Mutating a nanobody against Perlucin-like

The target is Perlucin-like, from Branchiostoma: MQTVSAATCPDGYMKYREVCYKAFDTYKTFSESAEICRSDGGTLAMPRDAGINAFLYSLTTTLGSNDDFWFGLHDQRQEGKWTWMDDTALGTGNYTAWAADQPNSYKGEEDCALLHTGWYDYPCQEKEGFFCQVIP

The starting nanobody, numbered sequentially along its chain: DVQLVESGGGLVQPGGSLRLSCAASGDISSFLLVGWYRQAPGKQRELVATIIGYSRPAYADSVKGRFTISRDNAKNTVYLQMNSLRPEDTAVYYCNAITHGGYGDFEDYWGQGTLVTVSS

The predicted pose of the binder on its target:
Amino acid sequence: MQTVSAATCPDGYMKYREVCYKAFDTYKTFSESAEICRSDGGTLAMPRDAGINAFLYSLTTTLGSNDDFWFGLHDQRQEGKWTWMDDTALGTGNYTAWAADQPNSYKGEEDCALLHTGWYDYPCQEKEGFFCQVIP
Amino acid sequence: DVQLVESGGGLVQPGGSLRLSCAASGDISSFLLVGWYRQAPGKQRELVATIIGYSRPAYADSVKGRFTISRDNAKNTVYLQMNSLRPEDTAVYYCNAITHGGYGDFEDYWGQGTLVTVSS
């Protein structure tokens, strides 16, 4: 039988439910952030449930430079149709944590999701912190 | 509002053990997450361990296998059992709780901290 031992997370990542997560307190666009996560062997984090979302938030509560952190949800391909980094849709009835009146992009520009105290949509070219995830 | 009070800190020799307690004034069953953080002199506060609902806890690599976070709902308290303590574990330890604010927003609460000193 093939055994898969739990590999350790990359340096600076913390494991939750068999996935490694890290918050980056830097200033990067959504696409720059995604590339950094890919260079670590992962993707922007995908908080598909309240536990993951709360864990990501807990990684930021002591960081000092950024209030806002990209995660891996966007509607760049089709306005209003939010899609995770693995190309699965955010479906009706799935977990969400949008803050009041969010998402609220009026301009029809492609938007990306970030975590402040809840989820917000922002122009993807804004520079923010971000979360990566890596499956070890 | 939620108030958190840490206790159980003190002076201990390397290899020793301490158990920290975080007593909450609010019902801890309403918390999304309770965590322990620590701040050594001159360093940023860092996450040590978290417990989210009844999921398996998460730990920083530096404490895995030595520290255990647990909760006692009847006493409205979260614990951090610290074994095999090292001088580098010396820090003020803070309890943090995260709750729903409104909509998808979080609110977080911090205790005042309890000092742990590991030295011979």

All structures here are modelled, so every effect on binding is a prediction and not a measurement.

Round 1. The starting design is the first reference. What does R56D do in the binder's CDR2, where the arginine forms a salt bridge with target E18?

Result: The mutant is far more likely to bind, by the model, and becomes the reference. D56 forms a salt bridge with target R17 and both touches and hydrogen-bonds to target Y16, although binder R45 and S55 lose hydrogen bonds. A short acidic side chain probably suits the spot beside R17 better than another positive charge.

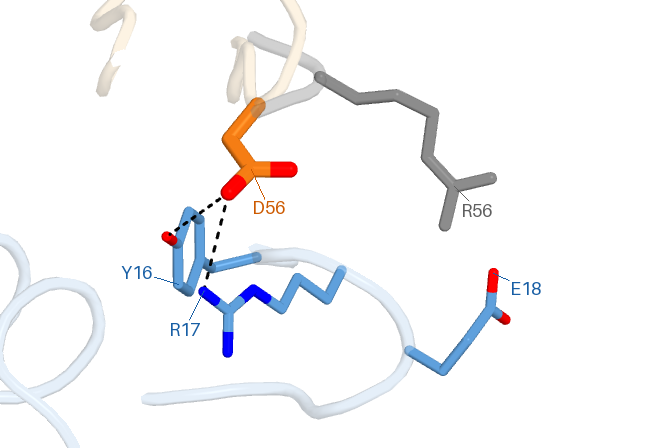
R56D beside target Y16, R17 and E18, with the old side chain gray, the new one orange and the target's residues blue. In every panel, a dashed line is a polar contact in that particular model; the discussion ignores those that don't recur across predictions.

Round 2. In CDR3, binder D105 rests against target T117 and hydrogen-bonds to it and to the backbone of G118. What follows from D105I?

Result: By the score, it is far inferior. Isoleucine touches target A99 and T117, but its side chain cannot hydrogen-bond, and binder G104 also loses its backbone bond to target W98. In this setting, the nonpolar contact apparently does not repay those losses.

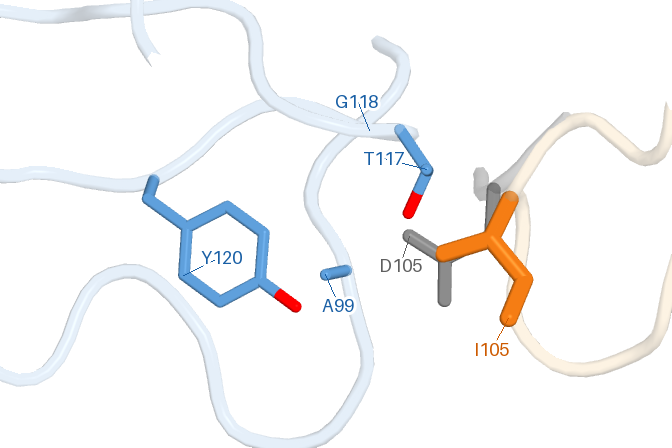
D105I among target A99, T117, G118 and Y120.

Round 3. Binder G104 makes a backbone-to-backbone hydrogen bond with target W98. How does G104N fare?

Result: The score is about level, so the reference stays. N104 lies against target A97 and W98 and bonds to the W98 backbone. Meanwhile, binder D105 loses its bond to target G118 and binder D108 leaves target Y57, so gains and losses may cancel.

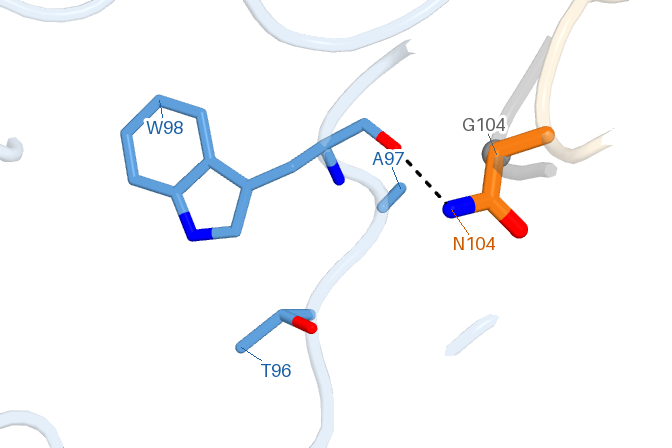
G104N next to target T96, A97 and W98.

Round 4. Binder F106 sits against N53, A54 and Y57 of a target helix, and its backbone bonds to that of target T117. What is the effect of F106N?

Result: The model finds binding about as likely as before, and the mutation is not kept. N106 retains the Y57 contact and the backbone pairing and adds a hydrogen bond to the T117 backbone, while binder L32 reaches target A54. These additions may make up for the missing ring.

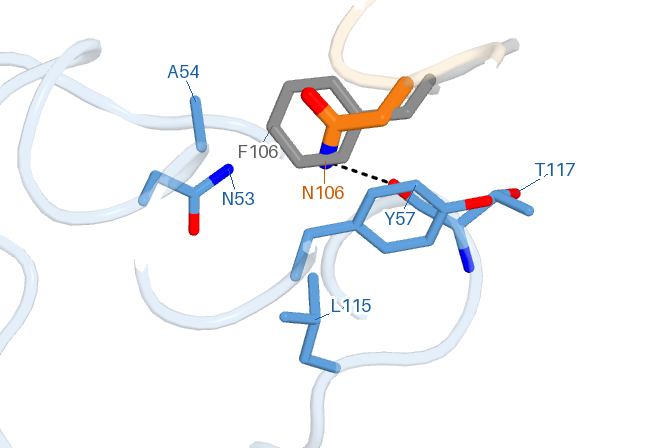
F106N with target N53, A54, Y57, L115 and T117.

Round 5. In CDR1, binder L33 touches A54, F55 and S58 on the target helix. What happens with L33F?

Result: Binding is far less likely, by the model, which cannot place the nanobody with confidence. There are no reliable contacts to read, but a rigid aromatic ring may be too bulky so close to the helix.

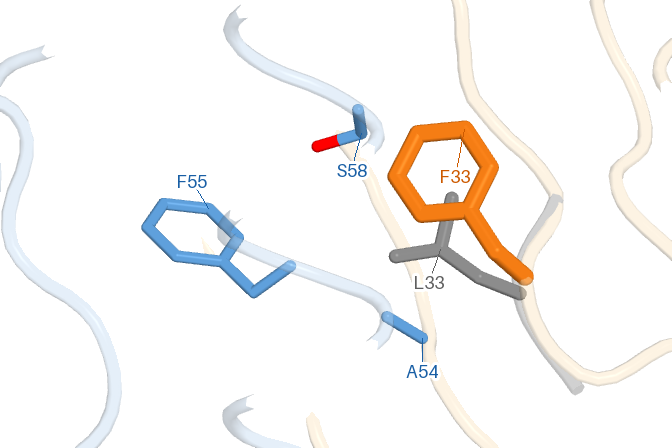
L33F facing target A54, F55 and S58.

Round 6. Binder I52 touches target Y16 and G51, D56 engages target Y16 and R17, Y103 lies against target A99 and A100, and D108 against target Y57. How do I52V, D56R, Y103D and D108S do together?

Result: The set is far inferior by the score. V52 keeps its partners, but R56 and D103 find no lasting contact, and S108 only grazes target Y57 and T61. Binder G104 and D105 lose hydrogen bonds too. Undoing round 1 is a plausible cause, though the mutations cannot be separated here.

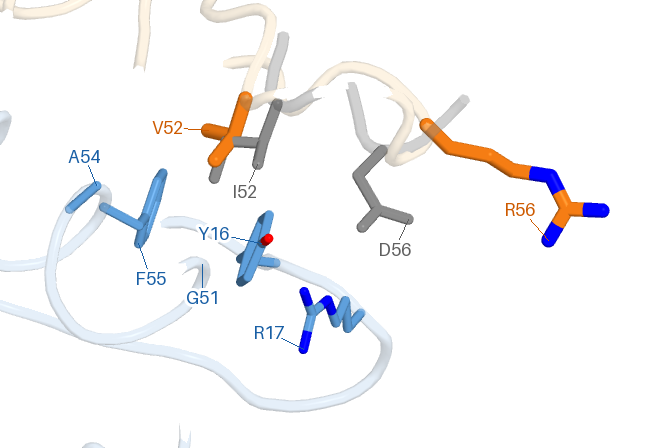
I52V and D56R near target Y16, R17, G51, A54 and F55.

Round 7. Binder T50 brushes target F55 and S58, I52 meets target Y16 and G51, D105 bonds to target T117 and G118, and F106 lies on the helix. What comes of T50Y, I52N, D105L and F106Q?

Result: This design is far less likely to bind, and the model settles on no dependable arrangement of the complex. Added bulk at 50, polarity at 52 or altered CDR3 contacts could each contribute.

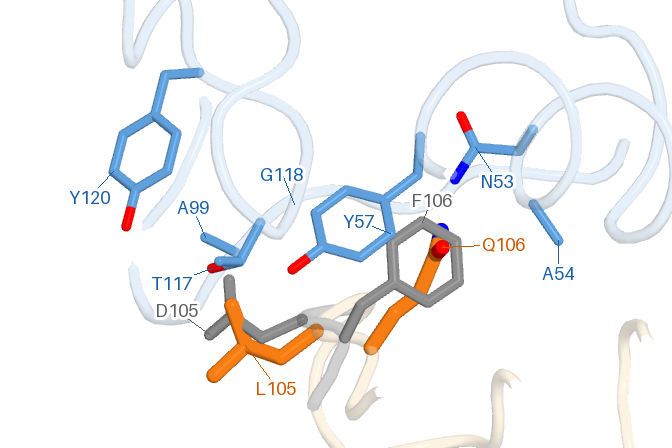
F106Q and D105L with target N53, A54, Y57, A99, T117, G118 and Y120.

Round 8. Binder D56 pairs with target R17, Y103 touches target A99 and A100, and F106 and D108 both meet target Y57. What about D56R, Y103E, F106Y and D108S?

Result: The score puts this combination far below the reference. Y106 adds hydrogen bonds to target N53 and the A54 backbone, R56 returns to target E18, and binder S55 bonds to target Y16 and R17. However, E103 has no stable partner, S108 hardly reaches the target, and binder G104 and D105 lose their bonds to target W98 and G118. The new bonds seem not to offset the losses, and the tyrosine cannot be judged separately.

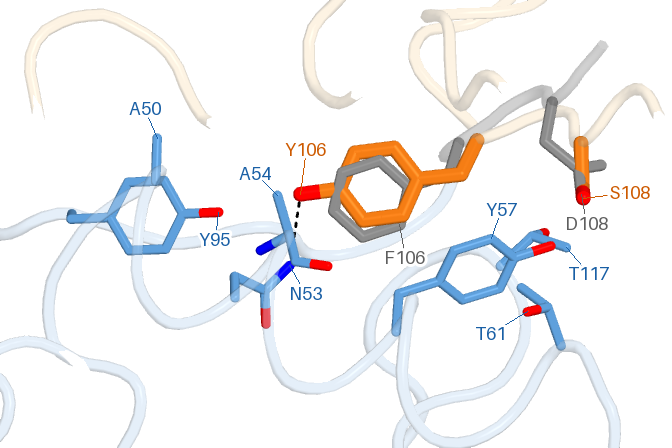
F106Y and D108S near target N53, A54, Y57, T61 and T117.

Round 9. Binder I52 touches target Y16 and G51. What does I52V do on its own?

Result: It is superior by the score and joins R56D in the reference. Valine touches the same residues, so the contacts do not explain the gain. The slightly smaller side chain may fit more comfortably. Round 6 contained this same mutation, which shows how a group can hide a useful member.

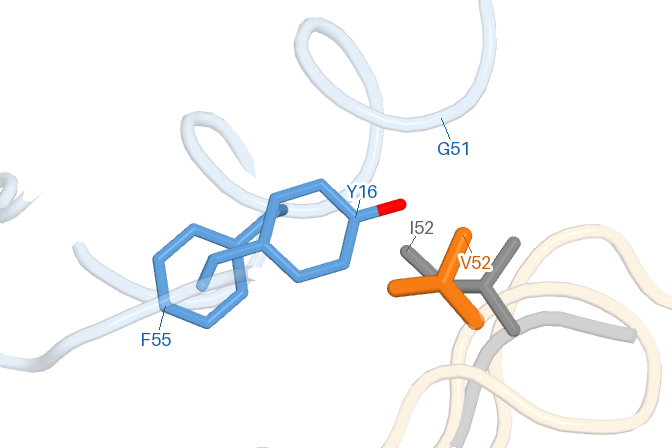
I52V beside target Y16, G51 and F55.

Round 10. Binder Y54, in CDR2, has no lasting contact with the target. How does Y54P compare?

Result: The model rates it more likely to bind, and it is carried forward. P54 makes no steady contact either, though binder L33 picks up contact with target F55. Proline restricts the backbone and may hold CDR2 in a suitable shape.

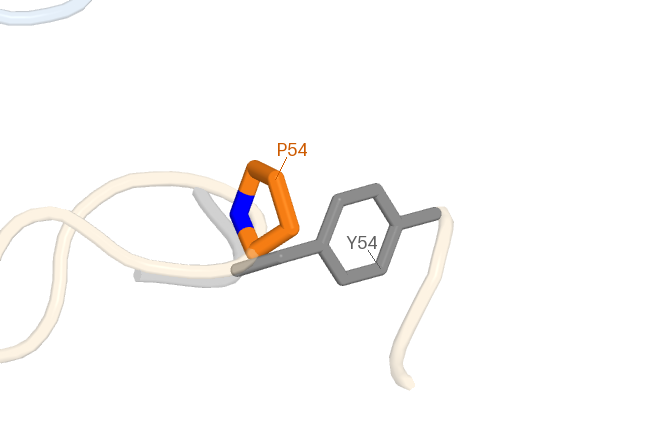
Y54P, with no target residue close enough to be drawn.

Round 11. Binder G104 still bonds to the backbone of target W98. What does G104N do now that the reference carries V52 and P54?

Result: Again the score hardly moves, and glycine stays. N104 touches target A97 and W98 and bonds to the W98 backbone, while binder D105 loses its bonds to target T117 and G118. The neighboring side chains may be hard to satisfy at once.

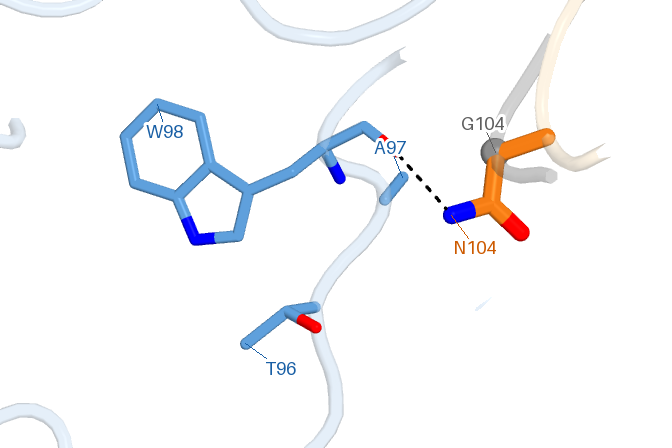
G104N alongside target T96, A97 and W98.

Round 12. Binder D105 still hydrogen-bonds to target T117 and G118. How does D105I fare on this reference?

Result: The mutant is less likely to bind, by the model, though the drop is smaller than in round 2. I105 touches target A99 and T117, and binder G104 again lets go of target W98. With glycine next door, the aspartate may help keep the loop seated.

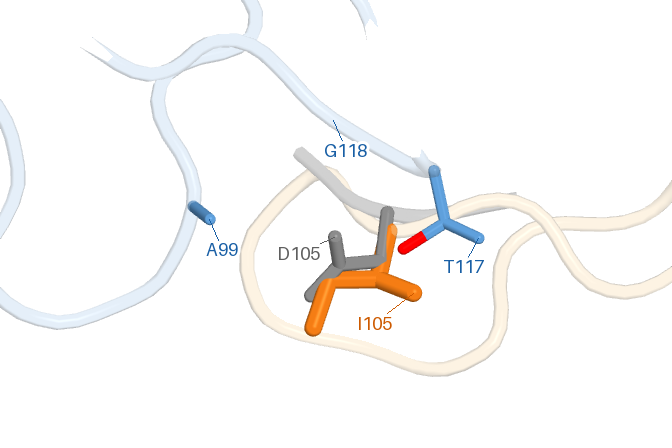
D105I near target A99, T117 and G118.

Round 13. Binder F106 covers target N53, A54 and Y57 and pairs with the backbone of target T117. What does F106E bring?

Result: It is inferior by the score. E106 keeps the Y57 contact and backbone pairing and bonds to N53, but the A54 contact goes, as does the bond between binder G104 and target W98. Since neutral asparagine was tolerated, the trouble may be charge or shape more than the loss of the ring.

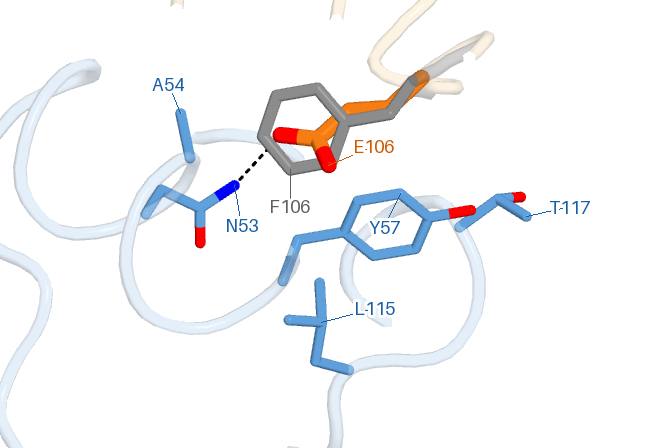
F106E with target N53, A54, Y57, L115 and T117.

Round 14. Binder E107, in CDR3, makes no steady contact with the target. What is the outcome of E107G?

Result: By the model, binding becomes less likely. G107 has no lasting partner either, but binder G104 loses its bond to target W98. An extra glycine may loosen a loop whose backbone needs to line up with the target.

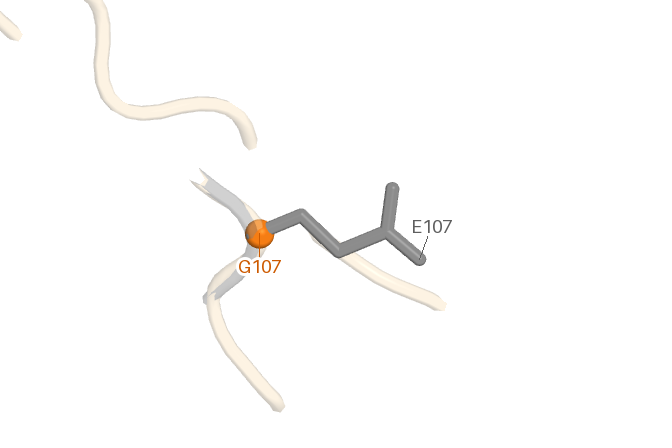
E107G, with no target residue near enough to be shown.

Round 15. In CDR2, binder Y59 only brushes M14 and K15 on a target strand. Where does Y59V land?

Result: It scores about the same and is not adopted. V59 just reaches M14, and this peripheral position probably contributes little with either side chain.

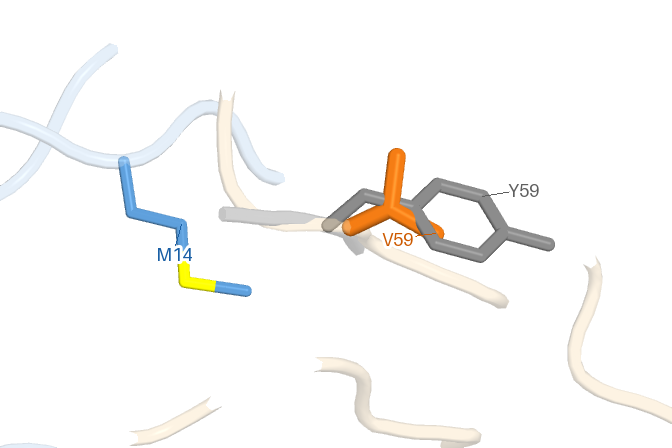
Y59V beside target M14.

Round 16. Binder L33 touches target A54, F55 and S58, H100 has no steady partner, G104 bonds to target W98, and D105 to target T117 and G118. What do L33A, H100E, G104N and D105I do together?

Result: The combination is superior by the score, and all four mutations enter the reference. A33 and E100 make no lasting contact. N104 touches target A97 and bonds to the W98 backbone, and I105 rests on target T117. Binder T50 and V52 now sit against target F55, and binder F106 reaches target L115.

The smaller residue at 33 may let its neighbors settle closer. N104 may also preserve the link to W98 that was lost when D105I came alone, while isoleucine has no side-chain hydrogen bonds to give up. Neither idea is tested separately, so the gain belongs to the group.

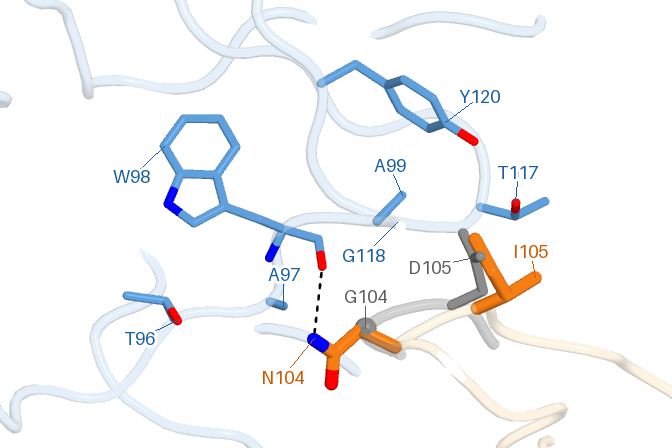
D105I and G104N near target A97, W98, A99, T117 and G118.

Round 17. In CDR2, binder A58 nestles against target Y16 and F55. What does A58V do?

Result: Binding is less likely, by the model. V58 touches the same rings and binder S55 gains a bond to target Y16, but binder D56 loses its hold on both Y16 and R17. The branched side chain probably nudges the loop out of position.

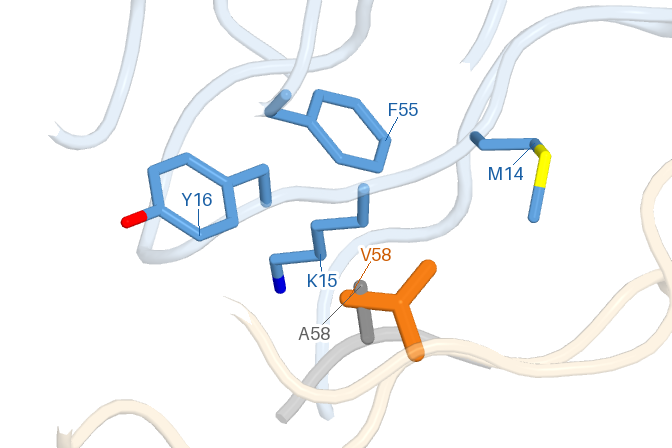
A58V with target M14, K15, Y16 and F55.

Round 18. Binder D56 engages target Y16 and R17, N104 meets target A97 and W98, I105 touches target T117, and D108 touches target Y57. How do D56R, N104D, I105D and D108S fare?

Result: By the score, the design is far inferior. R56 pairs with target E18, and D104 touches A97 without the W98 bond. D105 and S108 keep their predecessors' contacts, but binder A58 leaves target Y16 and binder F106 leaves target L115. Every set containing D56R has fallen far behind, consistent with round 1, but each also contained D108S and other mutations, so the cause remains shared.

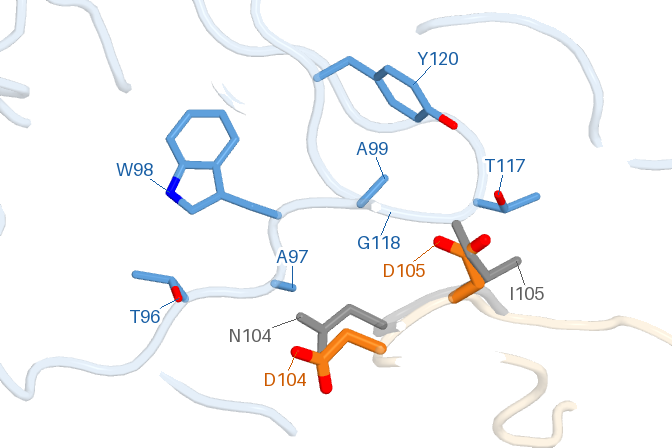
N104D and I105D near target A97, W98, A99, T117 and G118.

The best design overall comes from round 16 and carries L33A, I52V, Y54P, R56D, H100E, G104N and D105I. It is far more likely to bind than the start, by the model, and its interface is predicted with confidence.

Its sequence is: DVQLVESGGGLVQPGGSLRLSCAASGDISSFLAVGWYRQAPGKQRELVATIVGPSDPAYADSVKGRFTISRDNAKNTVYLQMNSLRPEDTAVYYCNAITEGGYNIFEDYWGQGTLVTVSS

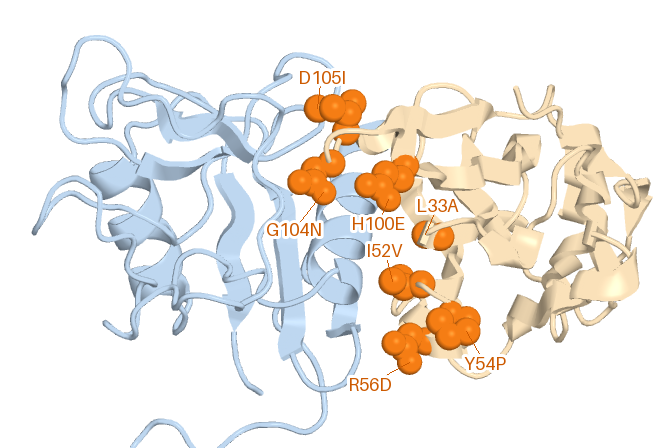
The final complex, with the target pale blue, the binder pale orange and the side chains that differ from the start as orange spheres.

What does this target want from a binder? Around target Y16, R17 and F55, the predictions favor compact CDR2 side chains: aspartate at 56 for the salt bridge and hydrogen bond, valine at 52 and alanine at 58 against the aromatic rings. Proline at binder 54 appears to help indirectly.

Along the target helix, binder I98, F106 and D108 meet Y57, with either phenylalanine or asparagine acceptable at 106. Framework Y37 hydrogen-bonds to target S58 and T61, W110 touches target T61, and L47 touches M14 on the target strand. These framework residues and I98 were never varied, so their importance is inferred from contacts alone.

At the target's loops, the predictions favor a CDR3 that hydrogen-bonds to the backbones of W98 and T117 through binder positions 104 and 106. Glycine with aspartate serves at 104 and 105, and so does asparagine with isoleucine when accompanied by A33 and E100.

The predictions argue against arginine at binder position 56, added bulk at 33 or 58, glutamate at 106, glycine at 107, and isoleucine at 105 introduced alone.